Changing a minibinder against the ferredoxin-like protein YfhL

The binder covers a patch of cysteine-rich loops and short helices on YfhL, a putative ferredoxin-like protein from Nitrospirota. This surface mixes prolines and other nonpolar residues with several acidic side chains.

Target sequence: MALLITAECINCGACLPECPNEAIFETRGDAEAKGNHVGDGQGVGNDIYVITHDRCTECVGHFDEPQCAAVCPVDNCCIADPAYPETTDVLLDKARTLNPDKAIDPAKVWSGVRN

Starting binder sequence: PSSYDRELMRELLEMIEEALKIESVEELKEAFDEIARQIRKSKRLLEIHALAVRNVREEVKEIQKSGKSSDEIQIEIIKEMLRRLKELVEEELQ

Backbone model:
């Protein structure tokens, strides 16, 4: 499942370095200006960071857990996006598309599909 | 740290030192974007950055609640994180 950034965001930018696929943008407008799609549930009415599902692999291919959630100083700020319930196969395919030169161990692929 | 990580860390320290001199929120955010790209080159740097943010979590919350302008708040938060990151990277290079 791609992640989203909730309205709890305090606009601190701490998540920005931690995203290995550059899926995080300062605003919805910045993301869209660069050709990315942002789900309707993000950035509404606020100048807060957003995640594009185009590039979010939930860190598949890079880390064992989503790094933006791990670093964020605010609880429940970077969470699963229910509009994009991406399976491990989808996340792996996306990761390979985004990083074609990186070998990805299929045994380390997982999805944050909601319980 | 590896020779590769050490070289990345030295470059990062230079980038941070220059960023700490910036007084415009727009310019500081642009510099932070470049710093973010440098951090992403190494898993060790990502770990150090995450630790830096954790170490200043309470200070960041205090700055957010300070009543200063949005620009001042953003500058102070970014610089607080960068100062701690600089300290931890310097410690790692020791």
């Amino acid at each position: 499942m791609a992640l989203l950034i909730t309205a709890e965001c305090i606009n601190c930018g701490a998540c920005l370095p931690e995203c290995p696929n550059e899926a995080i943008f300062e605003t919805r407008g910045d993301a869209e200006a660069k050709g990315n799609h942002v789900g309707d549930g993000q950035g509404v009415g606020n100048d807060i960071y957003v995640i594009t599902h185009d590039r979010c692999t939930e860190c598949v291919g890079h880390f064992d857990e989503p790094q933006c959630a791990a670093v964020c100083p605010v609880d429940n700020c970077c969470i699963a996006d229910p509009a994009y319930p991406e399976t491990t196969d989808v996340l792996l395919d996306k990761a390979r598309t985004l990083n074609p030169d990186k070998a990805i161990d299929p045994a380390k692929v997982w999805s944050g599909v909601r319980n | 740290p590896s020779s590769y990580d050490r070289e990345l860390m030295r470059e990062l320290l230079e980038m941070i030192e220059e960023a700490l001199k910036i007084e415009s929120v727009e310019e500081l955010k642009e510099a932070f974007d470049e710093i973010a790209r440098q951090i992403r080159k190494s898993k060790r740097l990502l770990e150090i950055h995450a630790l830096a943010v954790r170490n200043v979590r309470e200070e960041v919350k205090e700055i957010q609640k300070s009543g200063k302008s949005s620009d001042e708040i953003q500058i102070e938060i970014i610089k607080e994180m960068l100062r701690r990151l600089k300290e931890l990277v310097e410690e790692e290079l020791q």

The 94-residue minibinder meets the target with helices 2, 3 and 4. All structures and shifts in binding described here come from a computer model's assessment of predicted interfaces, not from measurement. Each variant is built on, and compared with, the current lead, meaning the best design so far.

1. p.Gln74His replaces a glutamine on binder helix 4 that rests against target Asn11. Predicted binding is weaker, and the starting design stays. The model cannot place this variant reliably, so there are no new contacts to interpret, but a rigid ring may fit poorly where a flexible amide sat.

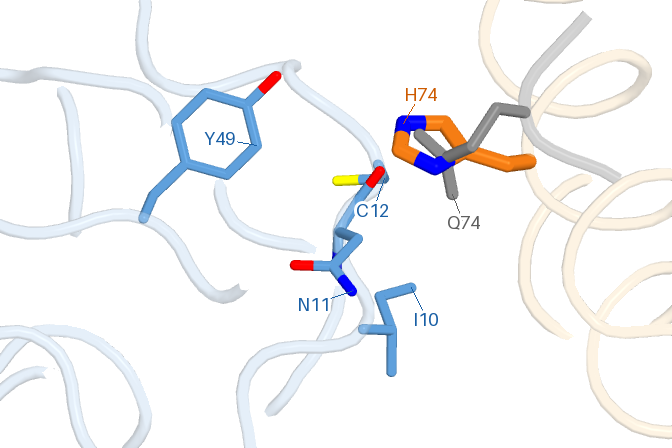
Binder change p.Gln74His, with the old side chain in gray, the new one in orange, and target Ile10, Asn11, Cys12 and Tyr49 in blue. Dashes in these pictures mark polar contacts in a single prediction; the text counts only contacts that most of the models share.

2. p.Ile77Val shortens a helix 4 side chain that touches target Cys12. The variant comes out ahead in the prediction and becomes the current lead. Val77 lies against target Ile10 instead, and binder Val53 gains contact with target Pro73. The smaller branched residue may let the helices settle differently against the loops.

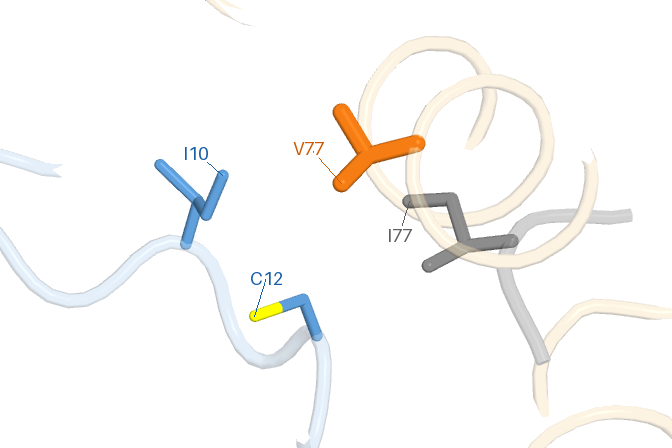
Binder change p.Ile77Val beside target Ile10 and Cys12.

3. p.Arg57Met alters a helix 3 arginine that hydrogen-bonds to the backbone of target Ala70 and Cys72 and leans on Pro73. Predicted affinity decreases sharply, and the change is dropped. No dependable binding arrangement emerges. Methionine is long but has no charge and cannot donate side-chain hydrogen bonds to backbone carbonyls, which probably contributes to the loss.

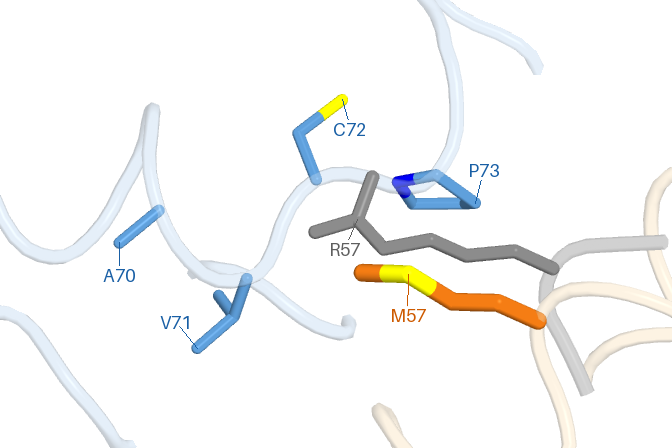
Binder change p.Arg57Met with target Ala70, Val71, Cys72 and Pro73.

4. p.Lys29Leu swaps out a helix 2 lysine that forms a salt bridge with target Glu26. This variant underperforms in silico and is set aside. Leucine only grazes target Glu26 and Tyr49. Binder Gln74 gains a hydrogen bond to the backbone of target Asn11, apparently too little to offset the lost charge pair.

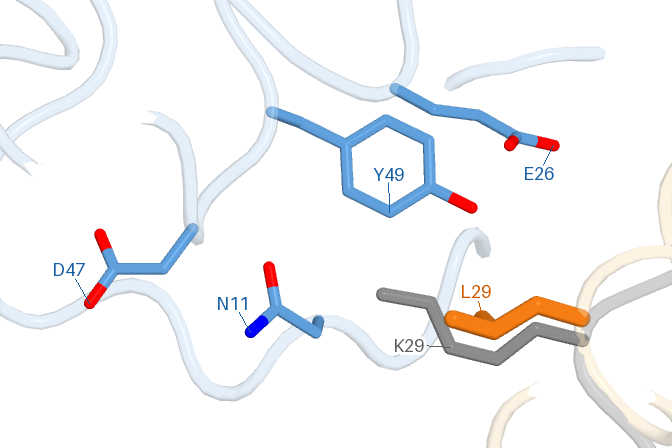
Binder change p.Lys29Leu near target Asn11, Glu26, Asp47 and Tyr49.

5. p.Arg57Lys puts another basic residue in place of the arginine bonded to the backbone of target Ala70 and Cys72. Predicted binding is about the same, so arginine stays. Lysine keeps the contact with target Pro73 and exchanges the backbone bonds for a salt bridge to target Asp75, seemingly an even trade in this setting.

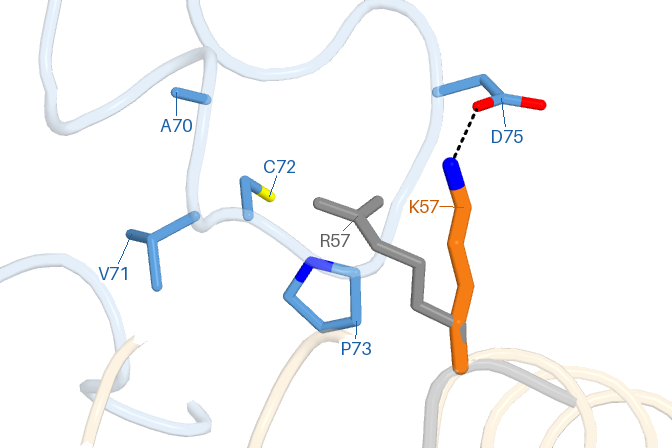
Binder change p.Arg57Lys with target Ala70 through Pro73 and Asp75.

6. p.Arg40Glu reverses a charge on helix 2. The arginine pairs with target Glu22, lies against Pro17 and hydrogen-bonds to the backbone of Pro17 and Cys19. The change is predicted to impair binding severely and is not kept. The binder's placement becomes uncertain. Glutamate cannot donate those hydrogen bonds and would likely repel target Glu22.

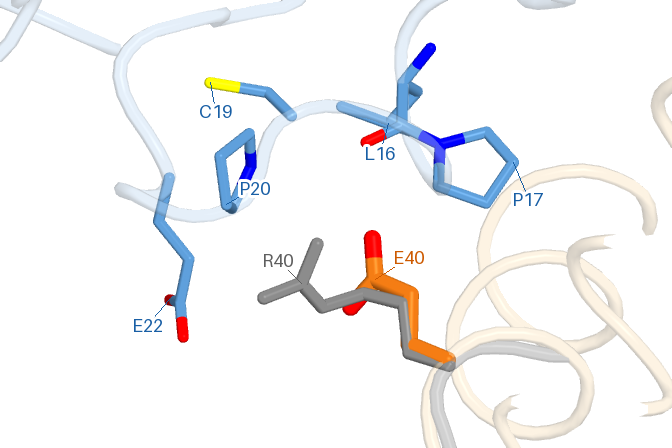
Binder change p.Arg40Glu, laid onto the earlier design's pose, near target Leu16, Pro17, Cys19 and Glu22.

7. p.Gln74Val puts a short, branched residue where the binder's glutamine meets target Asn11. Predicted affinity is essentially unchanged, and the current lead stands. Valine makes only glancing contact with target Ile10 and Asn11, which suggests that the glutamine's amide contributes little at this stage.

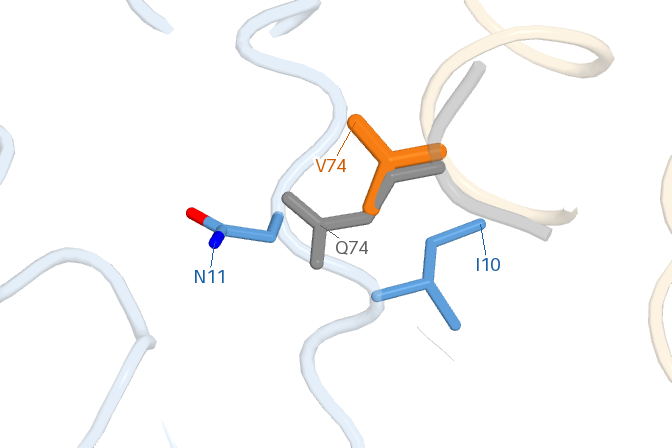
Binder change p.Gln74Val beside target Ile10 and Asn11.

8. p.Asp33His/p.Ala36Val/p.Arg40Tyr/p.Gln64Tyr spans two binder helices. On helix 2, Asp33 sits near the like-charged target Glu26, Ala36 touches target Leu16 and Pro17, and Arg40 engages target Glu22 and nearby backbone. On helix 3, Gln64 contacts target Ile10. The variant falls far behind in the prediction and is discarded. The model finds no convincing complex. Losing Arg40 is a plausible cause, given variant 6, but the added bulk elsewhere could matter too.

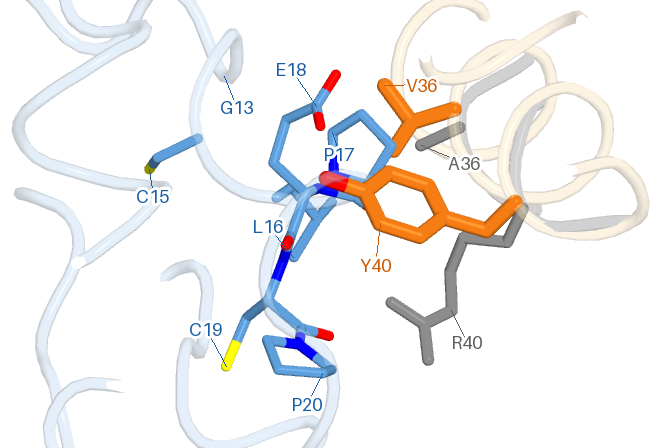
Binder changes p.Arg40Tyr and p.Ala36Val, laid onto the earlier design's pose, with target Gly13 and Cys15 through Pro20.

9. p.Gln74Trp brings a large aromatic side chain to the helix 4 position touching target Asn11. Predicted binding is much weaker, so glutamine remains. This variant has no trustworthy placement. With valine tolerated, histidine costly and tryptophan more so, the likely explanation is limited room for rings beside this target loop.

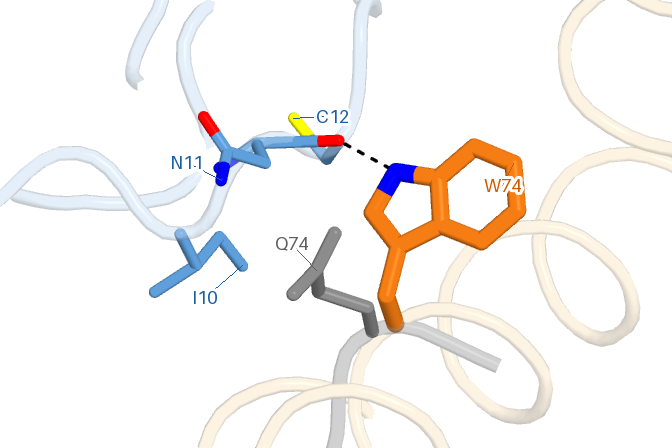
Binder change p.Gln74Trp with target Ile10, Asn11 and Cys12.

10. p.Arg57Val substitutes a small nonpolar residue for the arginine that reaches target Ala70, Cys72 and Pro73. Predicted affinity decreases, and the current lead holds. Valine still touches target Pro73 but makes no backbone bonds. Binder Lys29 also loses its salt bridge, while binder Val60 and Val77 lose contact with target Pro73 and Ile10, respectively. Nonpolar contact alone seems insufficient here, although the contacts do not explain why valine costs less than methionine.

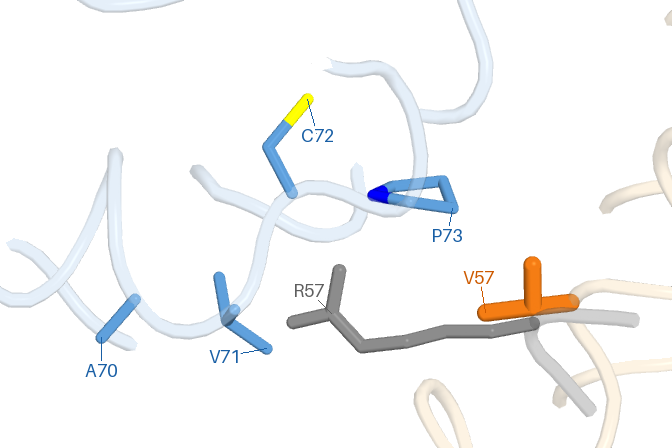
Binder change p.Arg57Val beside target Ala70 through Pro73.

11. p.Val60Ile enlarges a helix 3 residue resting on target Pro73. The variant comes out level in the prediction and is not carried forward. Isoleucine touches the same proline, and binder Arg57 adds a hydrogen bond to that residue's backbone. There appears to be room for the extra carbon but little reward for it.

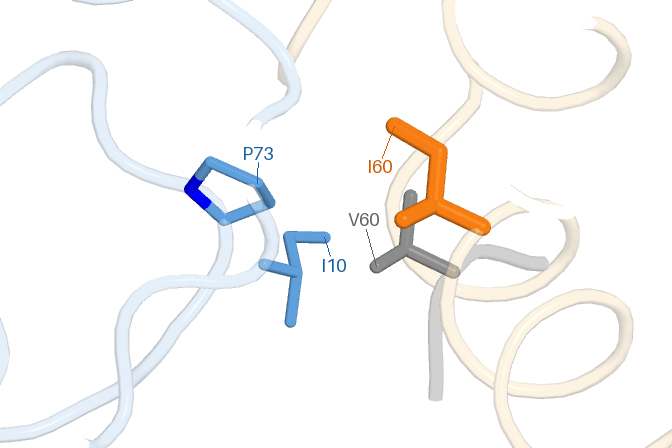
Binder change p.Val60Ile with target Ile10 and Pro73.

12. p.Asp33Arg reverses the charge of the helix 2 aspartate lying close to target Glu26. Predicted binding is much stronger, making this the current lead. Arg33 lies against target Asn11 and Glu26 and hydrogen-bonds to the backbone of Glu26 and Asp47. The binder shifts: its Lys29 leaves target Glu26 for Cys9, Ile10 and Asn11, and its Phe32 loses target Gly13. The gain probably combines relief of charge repulsion with new bonds from a long hydrogen-bond donor.

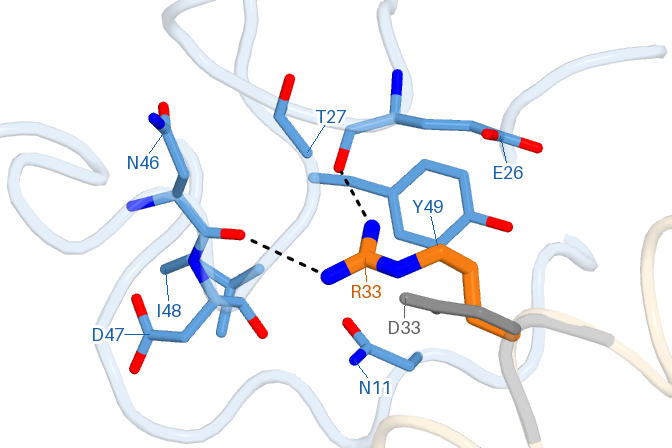
Binder change p.Asp33Arg, with the old binder laid onto the new pose, near target Asn11, Glu26, Asp47 and Tyr49.

13. p.Val53Ala trims a helix 3 residue that now contacts target Pro73. Predicted affinity holds about steady, so valine stays. Alanine touches both Val71 and Pro73 of the target. Binder His49 gains contact with target Gly13, but other contacts go, including that of binder Phe32 with target Ile10. The gains and losses may simply cancel.

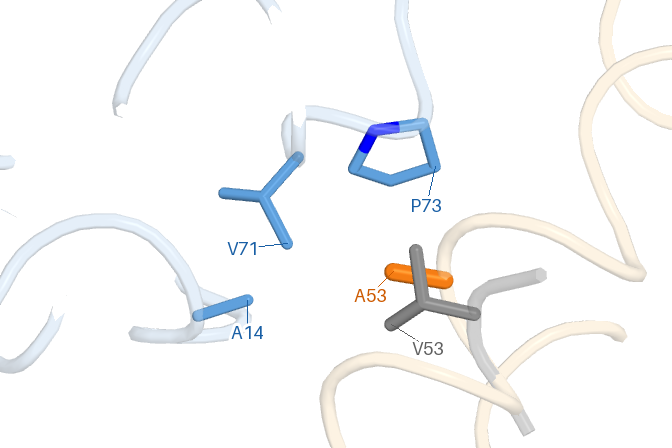
Binder change p.Val53Ala with target Ala14, Val71 and Pro73.

14. p.Arg57Lys recurs, now in the design carrying Arg33, where binder Arg57 hydrogen-bonds to the backbone of target Ala70 and Val71. It underperforms heavily in silico and is rejected. Lysine again touches target Pro73 and pairs with Asp75, but the binder shifts. Its Arg33 gains a salt bridge to target Glu26, while its Lys29 loses bonds to target Cys9 and Asn11 and contact with Ile10. That loosened hold on the loop may explain why a previously neutral change is now costly.

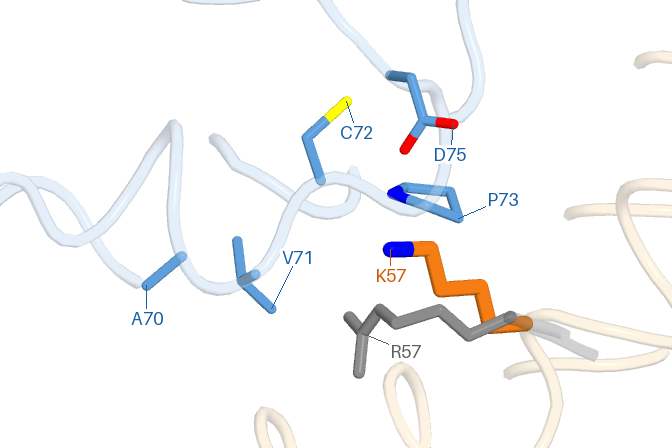
Binder change p.Arg57Lys near target Ala70 through Pro73 and Asp75.

15. p.Lys29Gln/p.His49Phe/p.Val53Pro/p.Ile78Gln involves all three contacting helices. Binder Lys29 holds target Cys9 through Asn11, and His49 bonds to the backbone of target Cys12 and touches Ala14. Binder Val53 and Ile78 meet target Pro73 and Ile10, respectively. The set is predicted to impair binding greatly and is dropped. Gln29 retains only contact with target Asn11, and Phe49 lies on target Gly13 and Ala14 without the hydrogen bond. Pro53 touches target Val71 and Pro73, and Gln78 adds a bond to the backbone of target Ile10. Lost polar contacts and proline strain in helix 3 are both plausible causes, but cannot be separated.

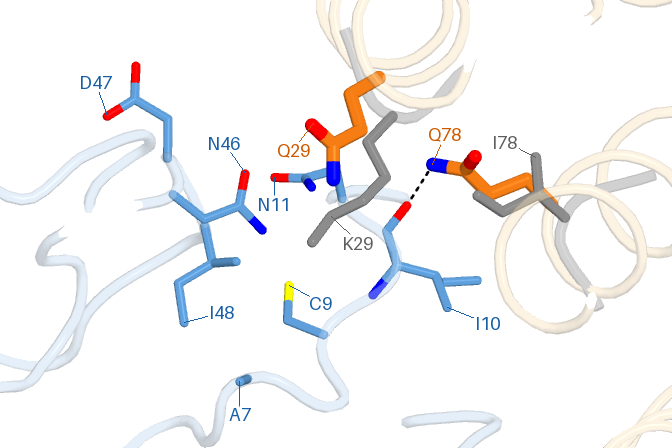
Binder changes p.Lys29Gln and p.Ile78Gln with target residues including Cys9, Ile10, Asn11 and Asp47.

16. p.Val53Ala/p.Arg57Lys/p.Ser70Met/p.Val77Ile alters helices 3 and 4. Binder Val53 touches target Pro73, Arg57 bonds to the backbone of target Ala70 and Val71, Ser70 has no consistent partner, and Val77 only brushes target Ile10 and Val74. The combination outperforms the current lead in silico and replaces it. Ala53 meets target Val71 and Pro73, and Lys57 now hydrogen-bonds to the backbone of target Ala70 and Cys72. Met70 skims target Ala7 and Glu8, while Ile77 sits against target Ile10 and Val74. Binder Arg54 also engages target Ala70 and Val71, though binder Lys29 and Arg33 lose some loop contacts. Perhaps the smaller alanine lets lysine reach the backbone while isoleucine fills a gap, but no single change can be credited.

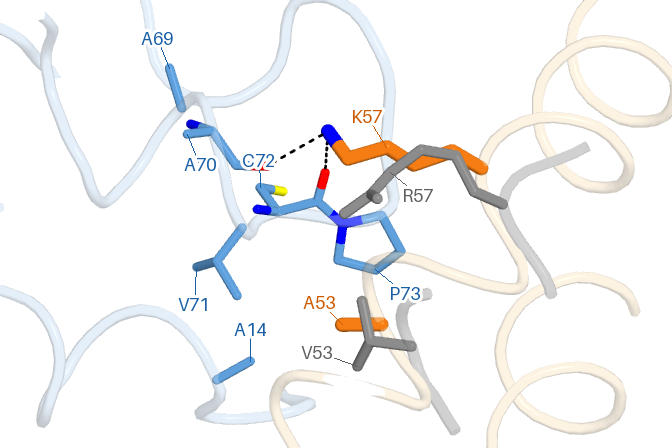
Binder changes p.Arg57Lys and p.Val53Ala with target Ala14 and Ala69 through Pro73.

17. p.Arg33Ser/p.Arg37Lys/p.Arg54Met/p.Lys57Leu replaces four basic binder residues. On helix 2, Arg33 bonds to the backbone of target Glu26, and Arg37 forms a salt bridge with its side chain. On helix 3, Arg54 bonds to the target backbone at Ala70, and Lys57 at Ala70 and Cys72. Predicted affinity decreases steeply, and the current lead is retained. The model settles on no reliable complex. Removing charge and hydrogen-bond donors from two regions at once is the likely cause, with each change's share unknown.

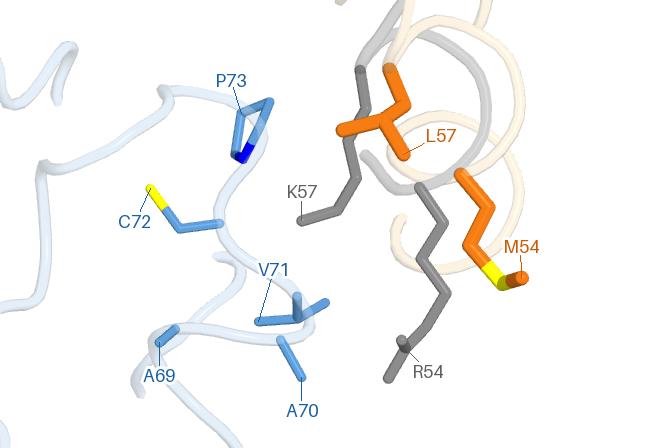
Binder changes p.Lys57Leu and p.Arg54Met, laid onto the earlier design's pose, with target Ala69 through Pro73.

The best design overall is variant 16, with a confidently modelled interface and far stronger predicted binding than the start. Its net changes are p.Asp33Arg/p.Val53Ala/p.Arg57Lys/p.Ser70Met, since position 77 has returned to isoleucine.

Final binder sequence: PSSYDRELMRELLEMIEEALKIESVEELKEAFREIARQIRKSKRLLEIHALAARNVKEEVKEIQKSGKSMDEIQIEIIKEMLRRLKELVEEELQ

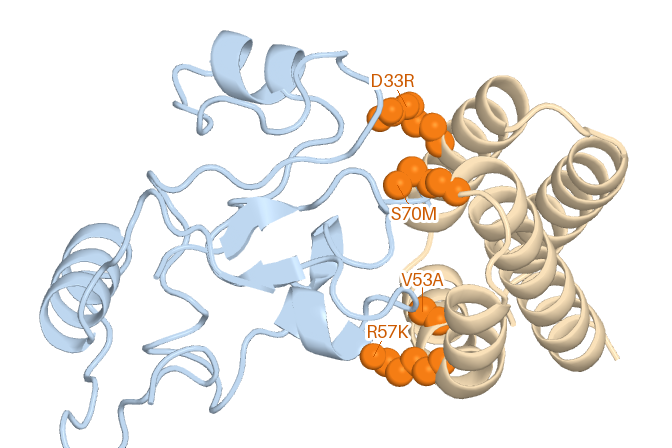
The whole final complex, with the target in pale blue, the binder in pale orange, and side chains that differ from the start as orange spheres.

Against this target, the predictions favor long, basic side chains that can pair with acids or donate hydrogen bonds to exposed backbone. Binder Arg33, Arg37 and Arg40 gather around target Glu26, with arginine at 33 giving the clearest individual gain. Binder Arg54 and Lys57 address the target backbone around Ala70 and Cys72. Whether lysine can stand in for arginine at 57 depends on the rest of the design.

The modelled interface also rests on the target loop from Ala7 to Ala14, which receives hydrogen bonds from binder Lys29, His49 and Gln74 and aromatic contact from binder Phe32. Small to medium aliphatic residues cover the nonpolar spots: binder Ala53, Val60 and Met81 surround target Pro73, and binder Ile77 and Ile78 meet target Ile10.

The predictions argue against acidic residues at binder positions 33 and 40, nonpolar replacements at 57, leucine at 29 and rings at 74. Most of that evidence precedes the binder's shift in position, and since one change can fare very differently between backgrounds, each preference is worth rechecking in the design that will carry it.